User: I have a minibinder and its target, a PD-(D/E)XK endonuclease-like domain-containing protein from a Methanomicrobiales archaeon.

Target: MQRVKQEFCELPFVITFNGKRVTGKIDRLCERGDGTWMVIDYKSEGVVPEEYALVAETYAVSMGIYVEAARQILPGKTVEGWLYFTETGEFWNAGT

Starting binder: MNYELLIIKFPNFTLLIRLNPEKKTVAGVNAFIKKGASDEEYKKVYEIMEKVVDELEKELKKLQ

Co-folded model of the target and the binder:
Amino acid sequence: MQRVKQEFCELPFVITFNGKRVTGKIDRLCERGDGTWMVIDYKSEGVVPEEYALVAETYAVSMGIYVEAARQILPGKTVEGWLYFTETGEFWNAGT
Amino acid sequence: MNYELLIIKFPNFTLLIRLNPEKKTVAGVNAFIKKGASDEEYKKVYEIMEKVVDELEKELKKLQ
């Protein structure tokens, strides 16, 4: 984990996404030293590196929801979505 | 986008409610729950969050 200025863990939210009310929780939302905010979703499954892109595609809708929830409380900030694969300790940029 | 904020403080959590003043709707809610909260406490907070959204939007629409 890079140096973090601020963070929120297990952050509950309710938002409207694609016309639907969605209730959820962001695993970790943290601000890096450069001012970029990261939404981090932990994956504790036995995922091997060659599967990372597929896992990111599988969870793309969920990540989009988490990123939107973060953007609503961080107006004007850069927000990035990331997966963290706990077994390997690797981060994967899941896009915006 | 500029939201109006409604902050409700409870002993063990705080709600930050974002209102869209132009549309008279609830744009969203976040809860900030004290560290170490149990799964049951989280469940109650989710229930409160959803109820707040439902009831507040209902009342806001009466003002349109």
């Amino acid at each position: 984990m890079q140096r973090v200025k601020q963070e929120f863990c297990e952050l509950p939210f309710v938002i409207t996404f694609n016309g639907k009310r969605v209730t959820g929780k962001i695993d970790r939302l943290c601000e890096r030293g450069d001012g970029t905010w990261m939404v981090i979703d932990y994956k504790s499954e036995g995922v091997v590196p060659e599967e990372y892109a597929l896992v990111a595609e599988t969870y793309a809708v969920s990540m989009g929801i988490y990123v939107e929830a973060a953007r609503q409380i961080l107006p004007g900030k850069t927000v990035e979505g990331w997966l963290y694969f706990t077994e390997t300790g690797e981060f994967w940029n899941a896009g915006t | 986008m500029n939201y109006e904020l409604l902050i409700i403080k409870f002993p063990n959590f705080t709600l930050l409610i974002r209102l869209n003043p132009e549309k008279k709707t609830v744009a969203g809610v976040n809860a900030f729950i004290k560290k170490g909260a149990s799964d049951e406490e989280y469940k109650k907070v989710y229930e409160i969050m959803e109820k707040v959204v439902d009831e507040l939007e209902k009342e806001l629409k009466k003002l349109q």

How does the binder sit?

Model: Its 64 residues form three strands and a helix, but it has no reliable placement on the target. All structures and binding effects here are computed, and none is an experimental finding. Each mutant is compared with the incumbent, the best design so far.

User: Take G28Q and N30I in the third strand, with M49L in the helix. None of these positions has a known contact. Is that an upgrade?

Model: No, a predicted downgrade. The placement stays uncertain, so contacts offer no explanation.

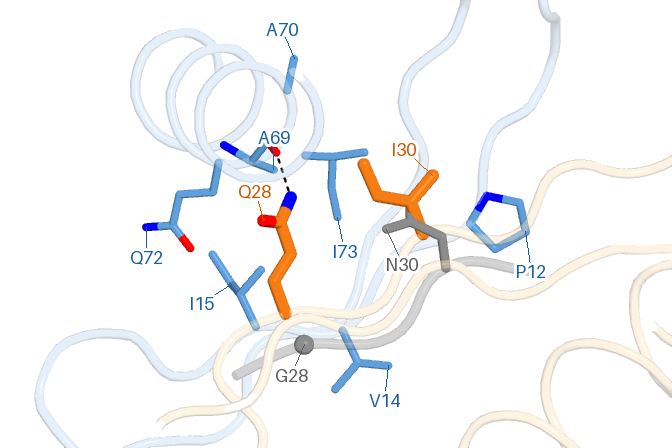
N30I and G28Q near target Val14, Gln72 and Ile73, with old side chains gray, new ones orange and target residues blue. Dashes in these pictures mark polar contacts in a single prediction; only those that persist from model to model count as bonds in the text.

User: Do A27T in the third strand and Y42H and Y46F in the helix give better affinity?

Model: No, poorer predicted affinity, again without a settled position. Both tyrosine hydroxyls are gone, but their importance cannot be judged from this.

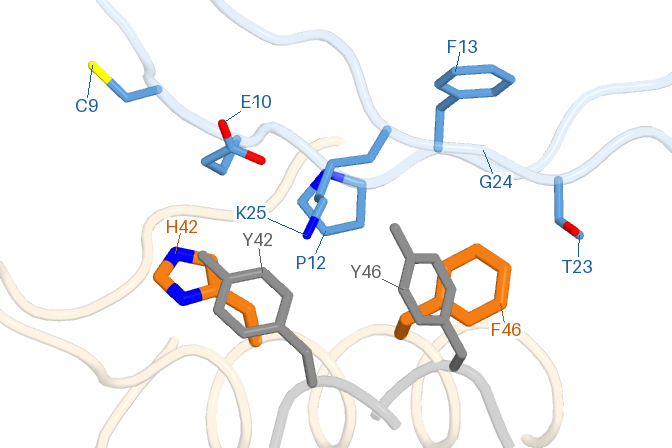
Y46F and Y42H with target Glu10, Pro12 and Gly24.

User: How is recognition affected by P11D in a loop, V29F and F32P in the third strand, and helical E59L?

Model: Recognition is predicted to suffer, and docking remains unresolved. Proline lacks a backbone NH and may disturb the strand, though any of the four could be responsible.

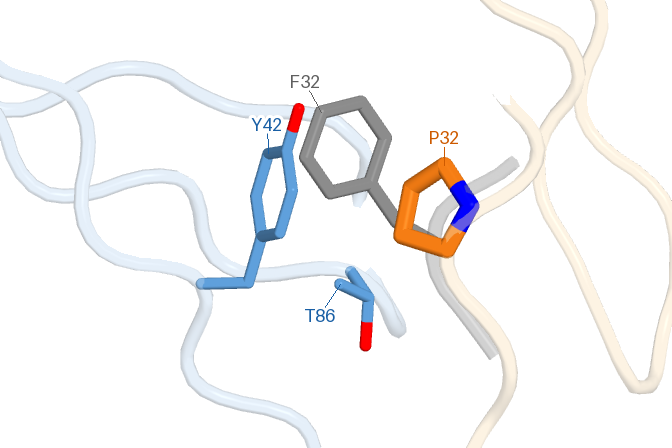
F32P with target Tyr42 and Thr86, the old binder overlaid on the new pose.

User: Is R18T in the second strand, with E47K in the helix, an upgrade?

Model: No, more of a sidegrade in the predictions. One positive charge goes and an acid becomes a base, yet no clear interface emerges.

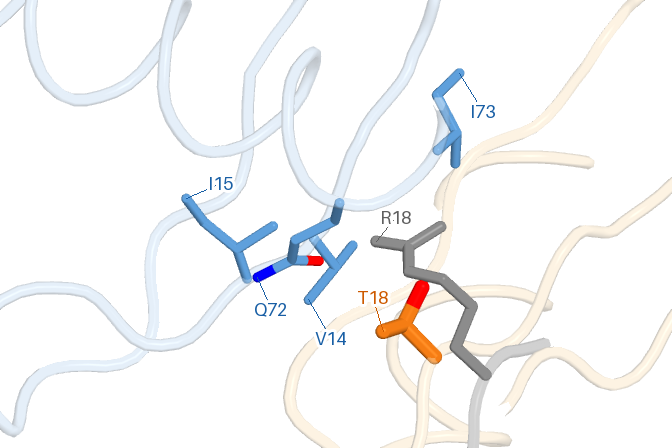
R18T with target Gln72 and Ile73.

User: Does V29F improve affinity alongside Y46E and the loop replacement I33L?

Model: No, computed affinity is poorer and the position still unclear. Both mutants carrying Phe29 have lost, though neither isolates it.

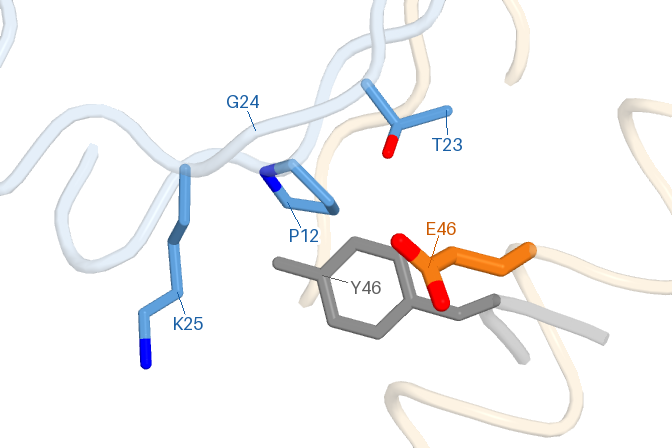
Y46E with target Pro12, Thr23 and Gly24.

User: What happens to recognition with F32L and the helix replacements M49F, E50D and D54N?

Model: Modelled recognition suffers. With no trustworthy interface on either side of the comparison, the cause is unknown.

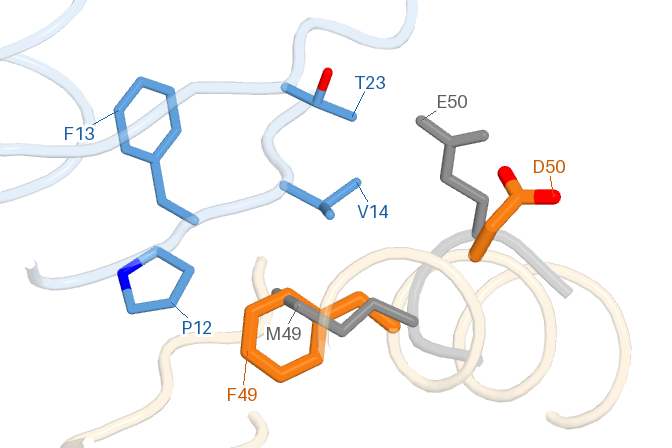
M49F and E50D with target Pro12, Phe13 and Val14.

User: Are Y42R and V53E, both helical, an upgrade?

Model: No, a predicted downgrade, still without a dependable placement. Charging two largely hydrophobic positions could upset the helix's packing, but that is conjecture.

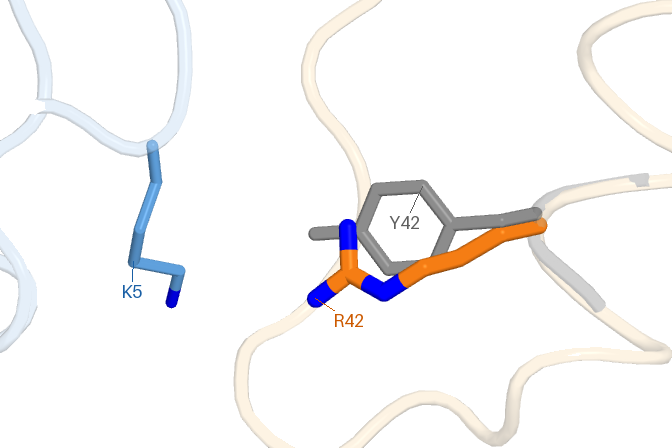
Y42R with target Lys5, the old binder overlaid on the new pose.

User: Do T25E and N30A, at third-strand positions with no established partners, give better affinity?

Model: Yes, better predicted affinity, and this becomes the incumbent. The binder now has a definite position: its Glu25 grazes target Thr16, and its Ala30 rests against target Leu11 and Ile73. A small nonpolar side chain plausibly suits that greasy patch better than asparagine, although Glu25 may contribute.

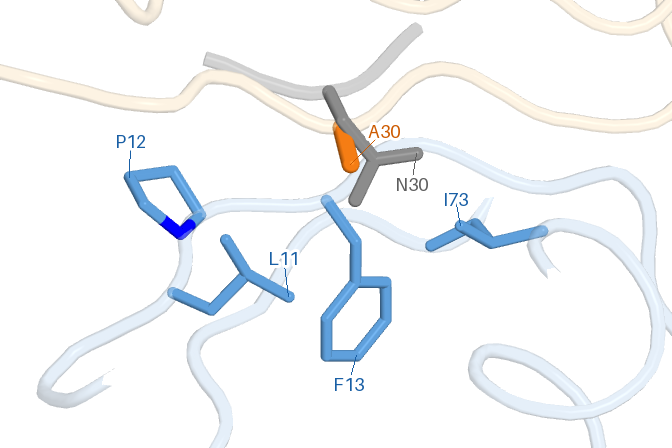
N30A with target Leu11, Phe13 and Ile73.

User: Binder Gly28 brushes target Val14, Ile15 and Gln72, and binder Ile33 lies against target Pro12. What do G28A and I33L do to recognition?

Model: Recognition is predicted to improve, so both are kept. Ala28 leans on target Gln72, Leu33 keeps the proline contact, and binder Tyr42 gains a hydrogen bond to the backbone of target Glu10. Alanine may add packing and steady the strand, but its share is not separable.

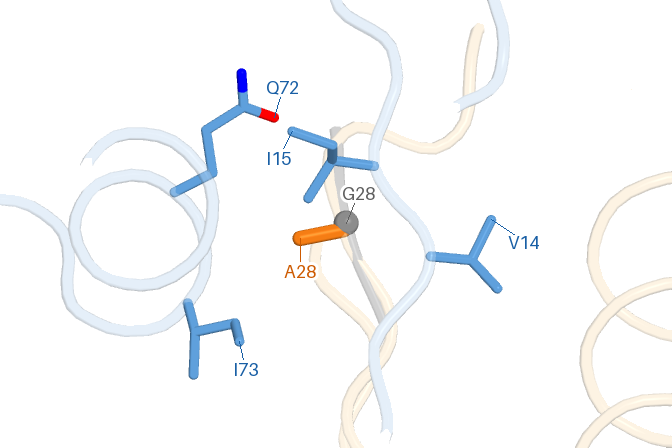
G28A with target Val14, Ile15 and Gln72.

User: Binder Phe32 contacts target Phe8 and Leu11, while second-strand Ile17 and loop Pro21 have no lasting target partners. Are I17V, P21L and F32I an upgrade?

Model: Yes, a predicted upgrade and the new incumbent. Ile32 only skims target Pro12, and the other two still make no steady contact. Binder Arg18 reaches target Ile73, and binder Ala27 meets target Gln72 and Ile73. However, binder residues 26, 27 and 29 lose backbone hydrogen bonds to target Thr16 and Val14. The strand seems to shift, and the contacts do not clearly explain the gain.

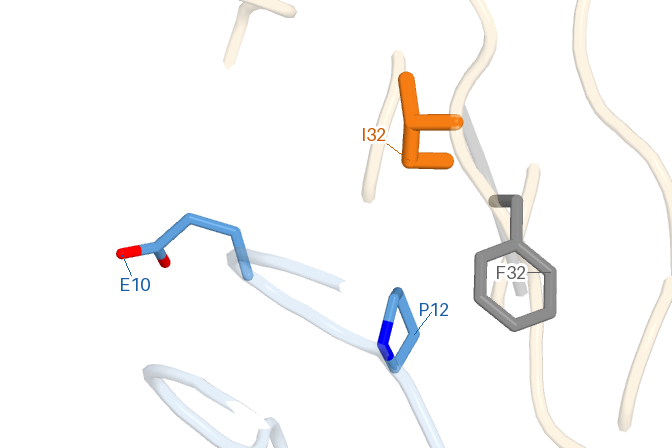
F32I with target Glu10 and Pro12, the old binder overlaid on the new pose.

User: Binder Tyr3, in a loop, touches target Pro75, and Ala27 has those new contacts. Do Y3E and A27E give better affinity?

Model: No, poorer predicted affinity. Glu3 makes only glancing contact with target Gln72 and Pro75. The earlier backbone bonds return, including one from Glu27 to target Thr16, but binder Val29 leaves target Leu11. Trading nonpolar contacts for charges may cost more than the pairing recovers.

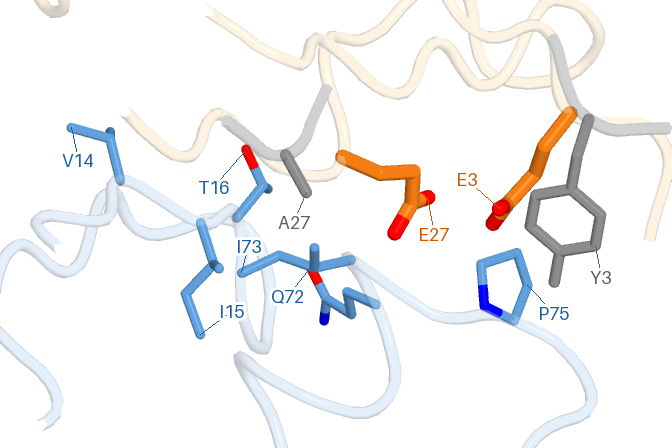
A27E and Y3E with target Thr16, Gln72 and Pro75.

User: Binder Glu57 hydrogen-bonds to target Thr16 and forms a salt bridge with target Arg21. First-strand Ile8 and helical Glu55 have no steady target contact. How do I8K, E55K and E57D affect recognition?

Model: Predicted recognition suffers severely, and the placement becomes unreliable. Aspartate may be too short to reach the arginine, or Lys8 may disrupt the binder's own core.

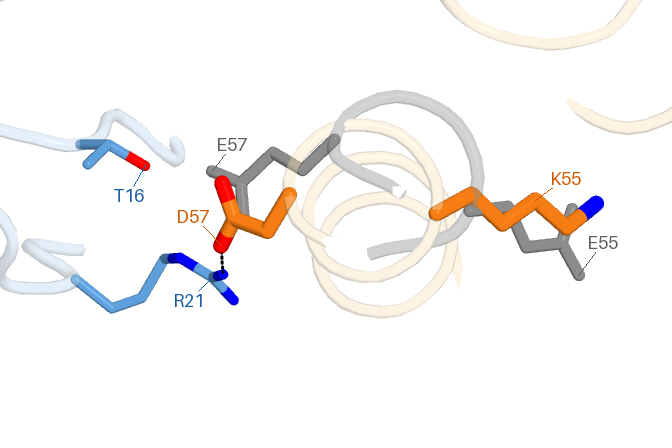
E57D and E55K with target Thr16 and Arg21.

User: Binder Arg18 touches target Ile73 and Pro75, hydrogen-bonding to the former's backbone. Binder Ala28 pairs with the backbone of target Val14, which binder Val53 also touches, and Met1 has no steady partner. Are M1Q, R18T, A28M and V53A an upgrade?

Model: Yes, a predicted upgrade, and all four carry forward. Met28 nestles among target Ile15, Ala69, Gln72 and Ile73. Thr18 hydrogen-bonds to target Gln72, Ala53 grazes target Arg21, and Gln1 stays free. Binder Tyr3 moves to target Gln72, Leu16 meets target Ile73, and Val26 regains its bond to target Thr16. Flexible, nonpolar methionine plausibly fills the space between the target's strand and helix, though no mutant tests it alone.

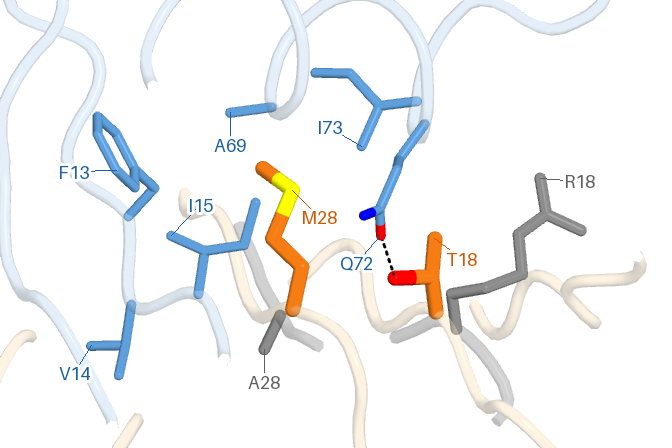
A28M and R18T with target Ile15, Ala69, Gln72 and Ile73, the old binder overlaid on the new pose.

User: Binder Tyr3 now lies against target Gln72 and hydrogen-bonds to it, while Ala27 pairs with the backbone of target Thr16. Do Y3H and A27H give better affinity?

Model: No, poorer computed affinity. Both hydrogen bonds survive, and His27 adds contact with target Ile15 and Gln72. But His3 lacks the tyrosine's packing, and binder Thr18 loses its bond to Gln72, perhaps through crowding.

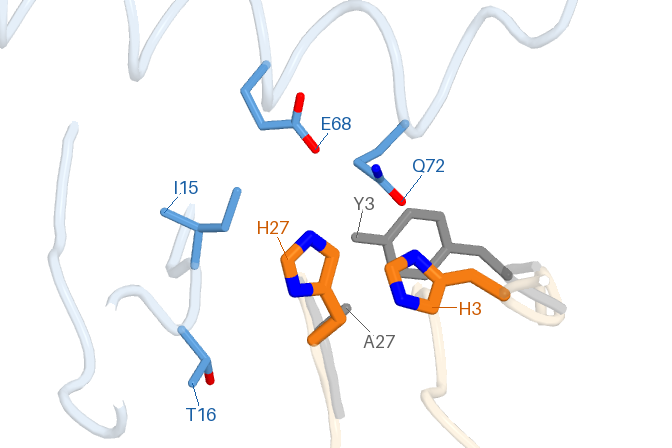
A27H and Y3H with target Ile15, Thr16 and Gln72.

User: Binder Leu16, in the second strand, touches target Ile73. Binder Glu50 touches target Val14 and forms a salt bridge with target Arg21. What do L16V and E50Y do to recognition?

Model: Predicted recognition looks essentially the same, so the incumbent stays. Val16 keeps its contact. Tyr50 lies against target Val14 and Arg21 and hydrogen-bonds to target Thr23, which binder Tyr46 now touches too. These gains may offset the lost salt bridge.

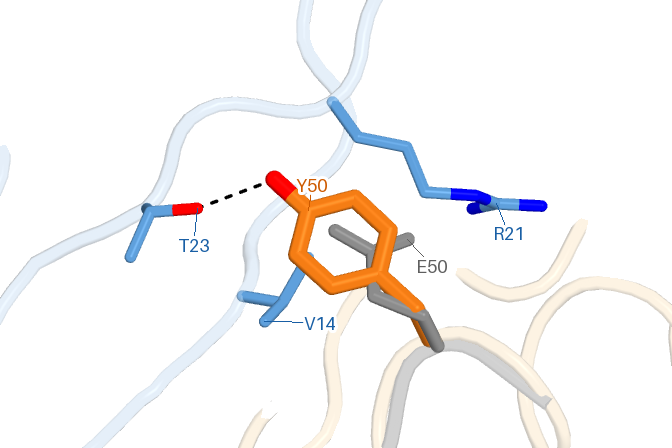
E50Y with target Val14, Arg21 and Thr23.

User: With binder Ala27 paired to target Thr16 and Ala53 just reaching target Arg21, are A27G and A53Q an upgrade?

Model: No, a large predicted downgrade, with no dependable placement left. Glycine may loosen the pairing strand, while glutamine may be too long and polar for position 53.

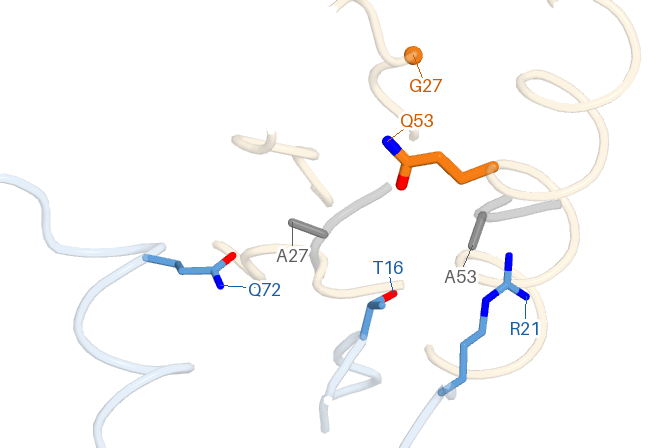
A27G and A53Q with target Thr16, Arg21 and Gln72, the mutant overlaid on the earlier pose.

User: Binder Ala30 lightly touches target Pro12, Phe13 and Ile73, Leu33 rests on target Pro12, and Ala27 is as before. Do A27I, A30F and L33V give better affinity?

Model: No, much poorer predicted affinity. Ile27 and Val33 retain their predecessors' contacts, Phe30 presses against target Leu11, Phe13, Ala69 and Ile73, and the binder's helix gains contact with target Thr23 and Gly24. Yet binder Thr18 and Tyr3 lose their packing with target Gln72, and Thr18 its hydrogen bond. The added bulk may pry that side away.

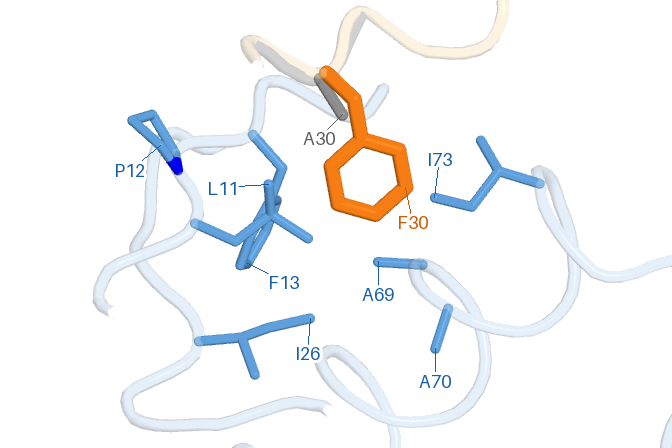
A30F with target Leu11, Phe13, Ala69 and Ile73.

User: Binder Ile32 now touches target Phe8, and Ala27 still pairs with target Thr16. How do A27E and I32A affect recognition?

Model: Modelled recognition suffers greatly. Both contacts persist, so they do not explain the drop. Alanine probably covers less of the target's aromatic ring, and Glu27 has now appeared in two losing mutants.

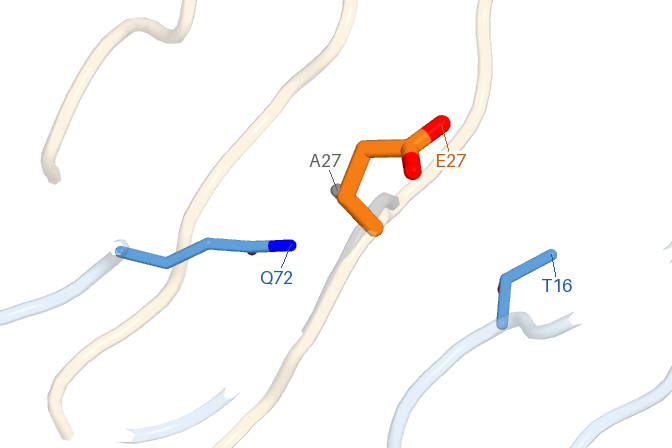
A27E with target Thr16 and Gln72.

User: Binder Val29 pairs with the backbone of target Val14, and binder Met49 spans target Pro12, Phe13 and Val14. Are V29I and M49I an upgrade?

Model: No, a predicted downgrade. Ile29 keeps the pairing and binder Ala30 gains contact with target Leu11, but Ile49 reaches only target Val14. Methionine's long, unbranched chain may follow this surface better.

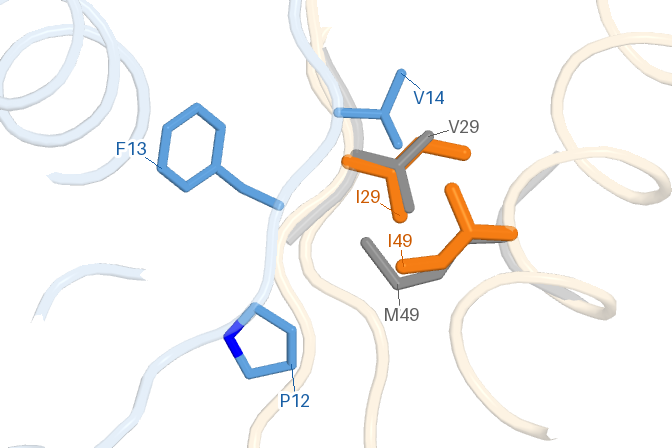
V29I and M49I with target Pro12, Phe13 and Val14.

User: Which design comes out best?

Model: The incumbent carrying M1Q, I17V, R18T, P21L, T25E, G28M, N30A, F32I, I33L and V53A. Its predicted binding is far better than the start's, and its interface is confidently modelled.

Sequence: QNYELLIIKFPNFTLLVTLNLEKKEVAMVAAILKKGASDEEYKKVYEIMEKVADELEKELKKLQ

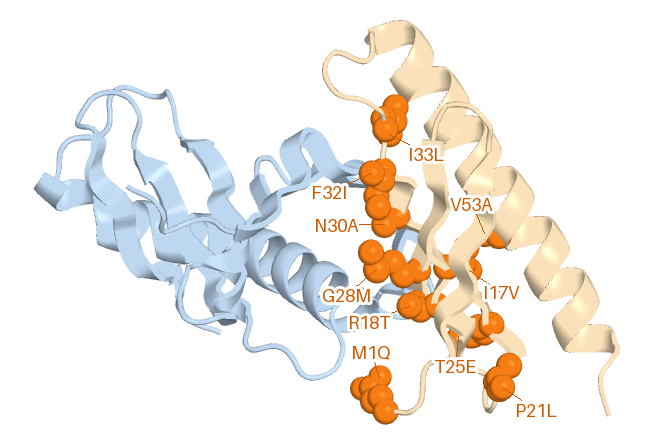
The final complex, with the target pale blue, the binder pale orange and side chains differing from the start as orange spheres.

User: What does this target want from a binder?

Model: The predictions favor strand pairing, with the backbone of binder residues 26, 27, 29 and 31 bonding to target Thr16, Val14 and Pro12. Along that strand they favor alanine at 27 and 30, valine at 29, and long, nonpolar Met28 reaching between target Ile15 and the helix bearing Ala69 and Ile73. Hydrophobic binder Ile32, Leu33 and Leu16 cover target Phe8, Pro12 and Ile73 respectively, while binder Tyr3 and Thr18 hydrogen-bond to target Gln72.

On the binder's helix, they favor tyrosines at 42 and 46, bonding to the backbone of target Glu10 and Gly24, with flexible Met49 across target residues 12 to 14 and a small residue at 53. Acidic binder Glu50, Asp54 and Glu57 surround target Arg21, though tyrosine appears tolerable at 50.

They disfavor glycine or anything larger than alanine at 27, bulk at 30, proline or alanine at 32, long polar residues at 53, and replacing Tyr3, Tyr42, Tyr46 or Met49. Because replacements always came in groups, each single-position preference remains an inference.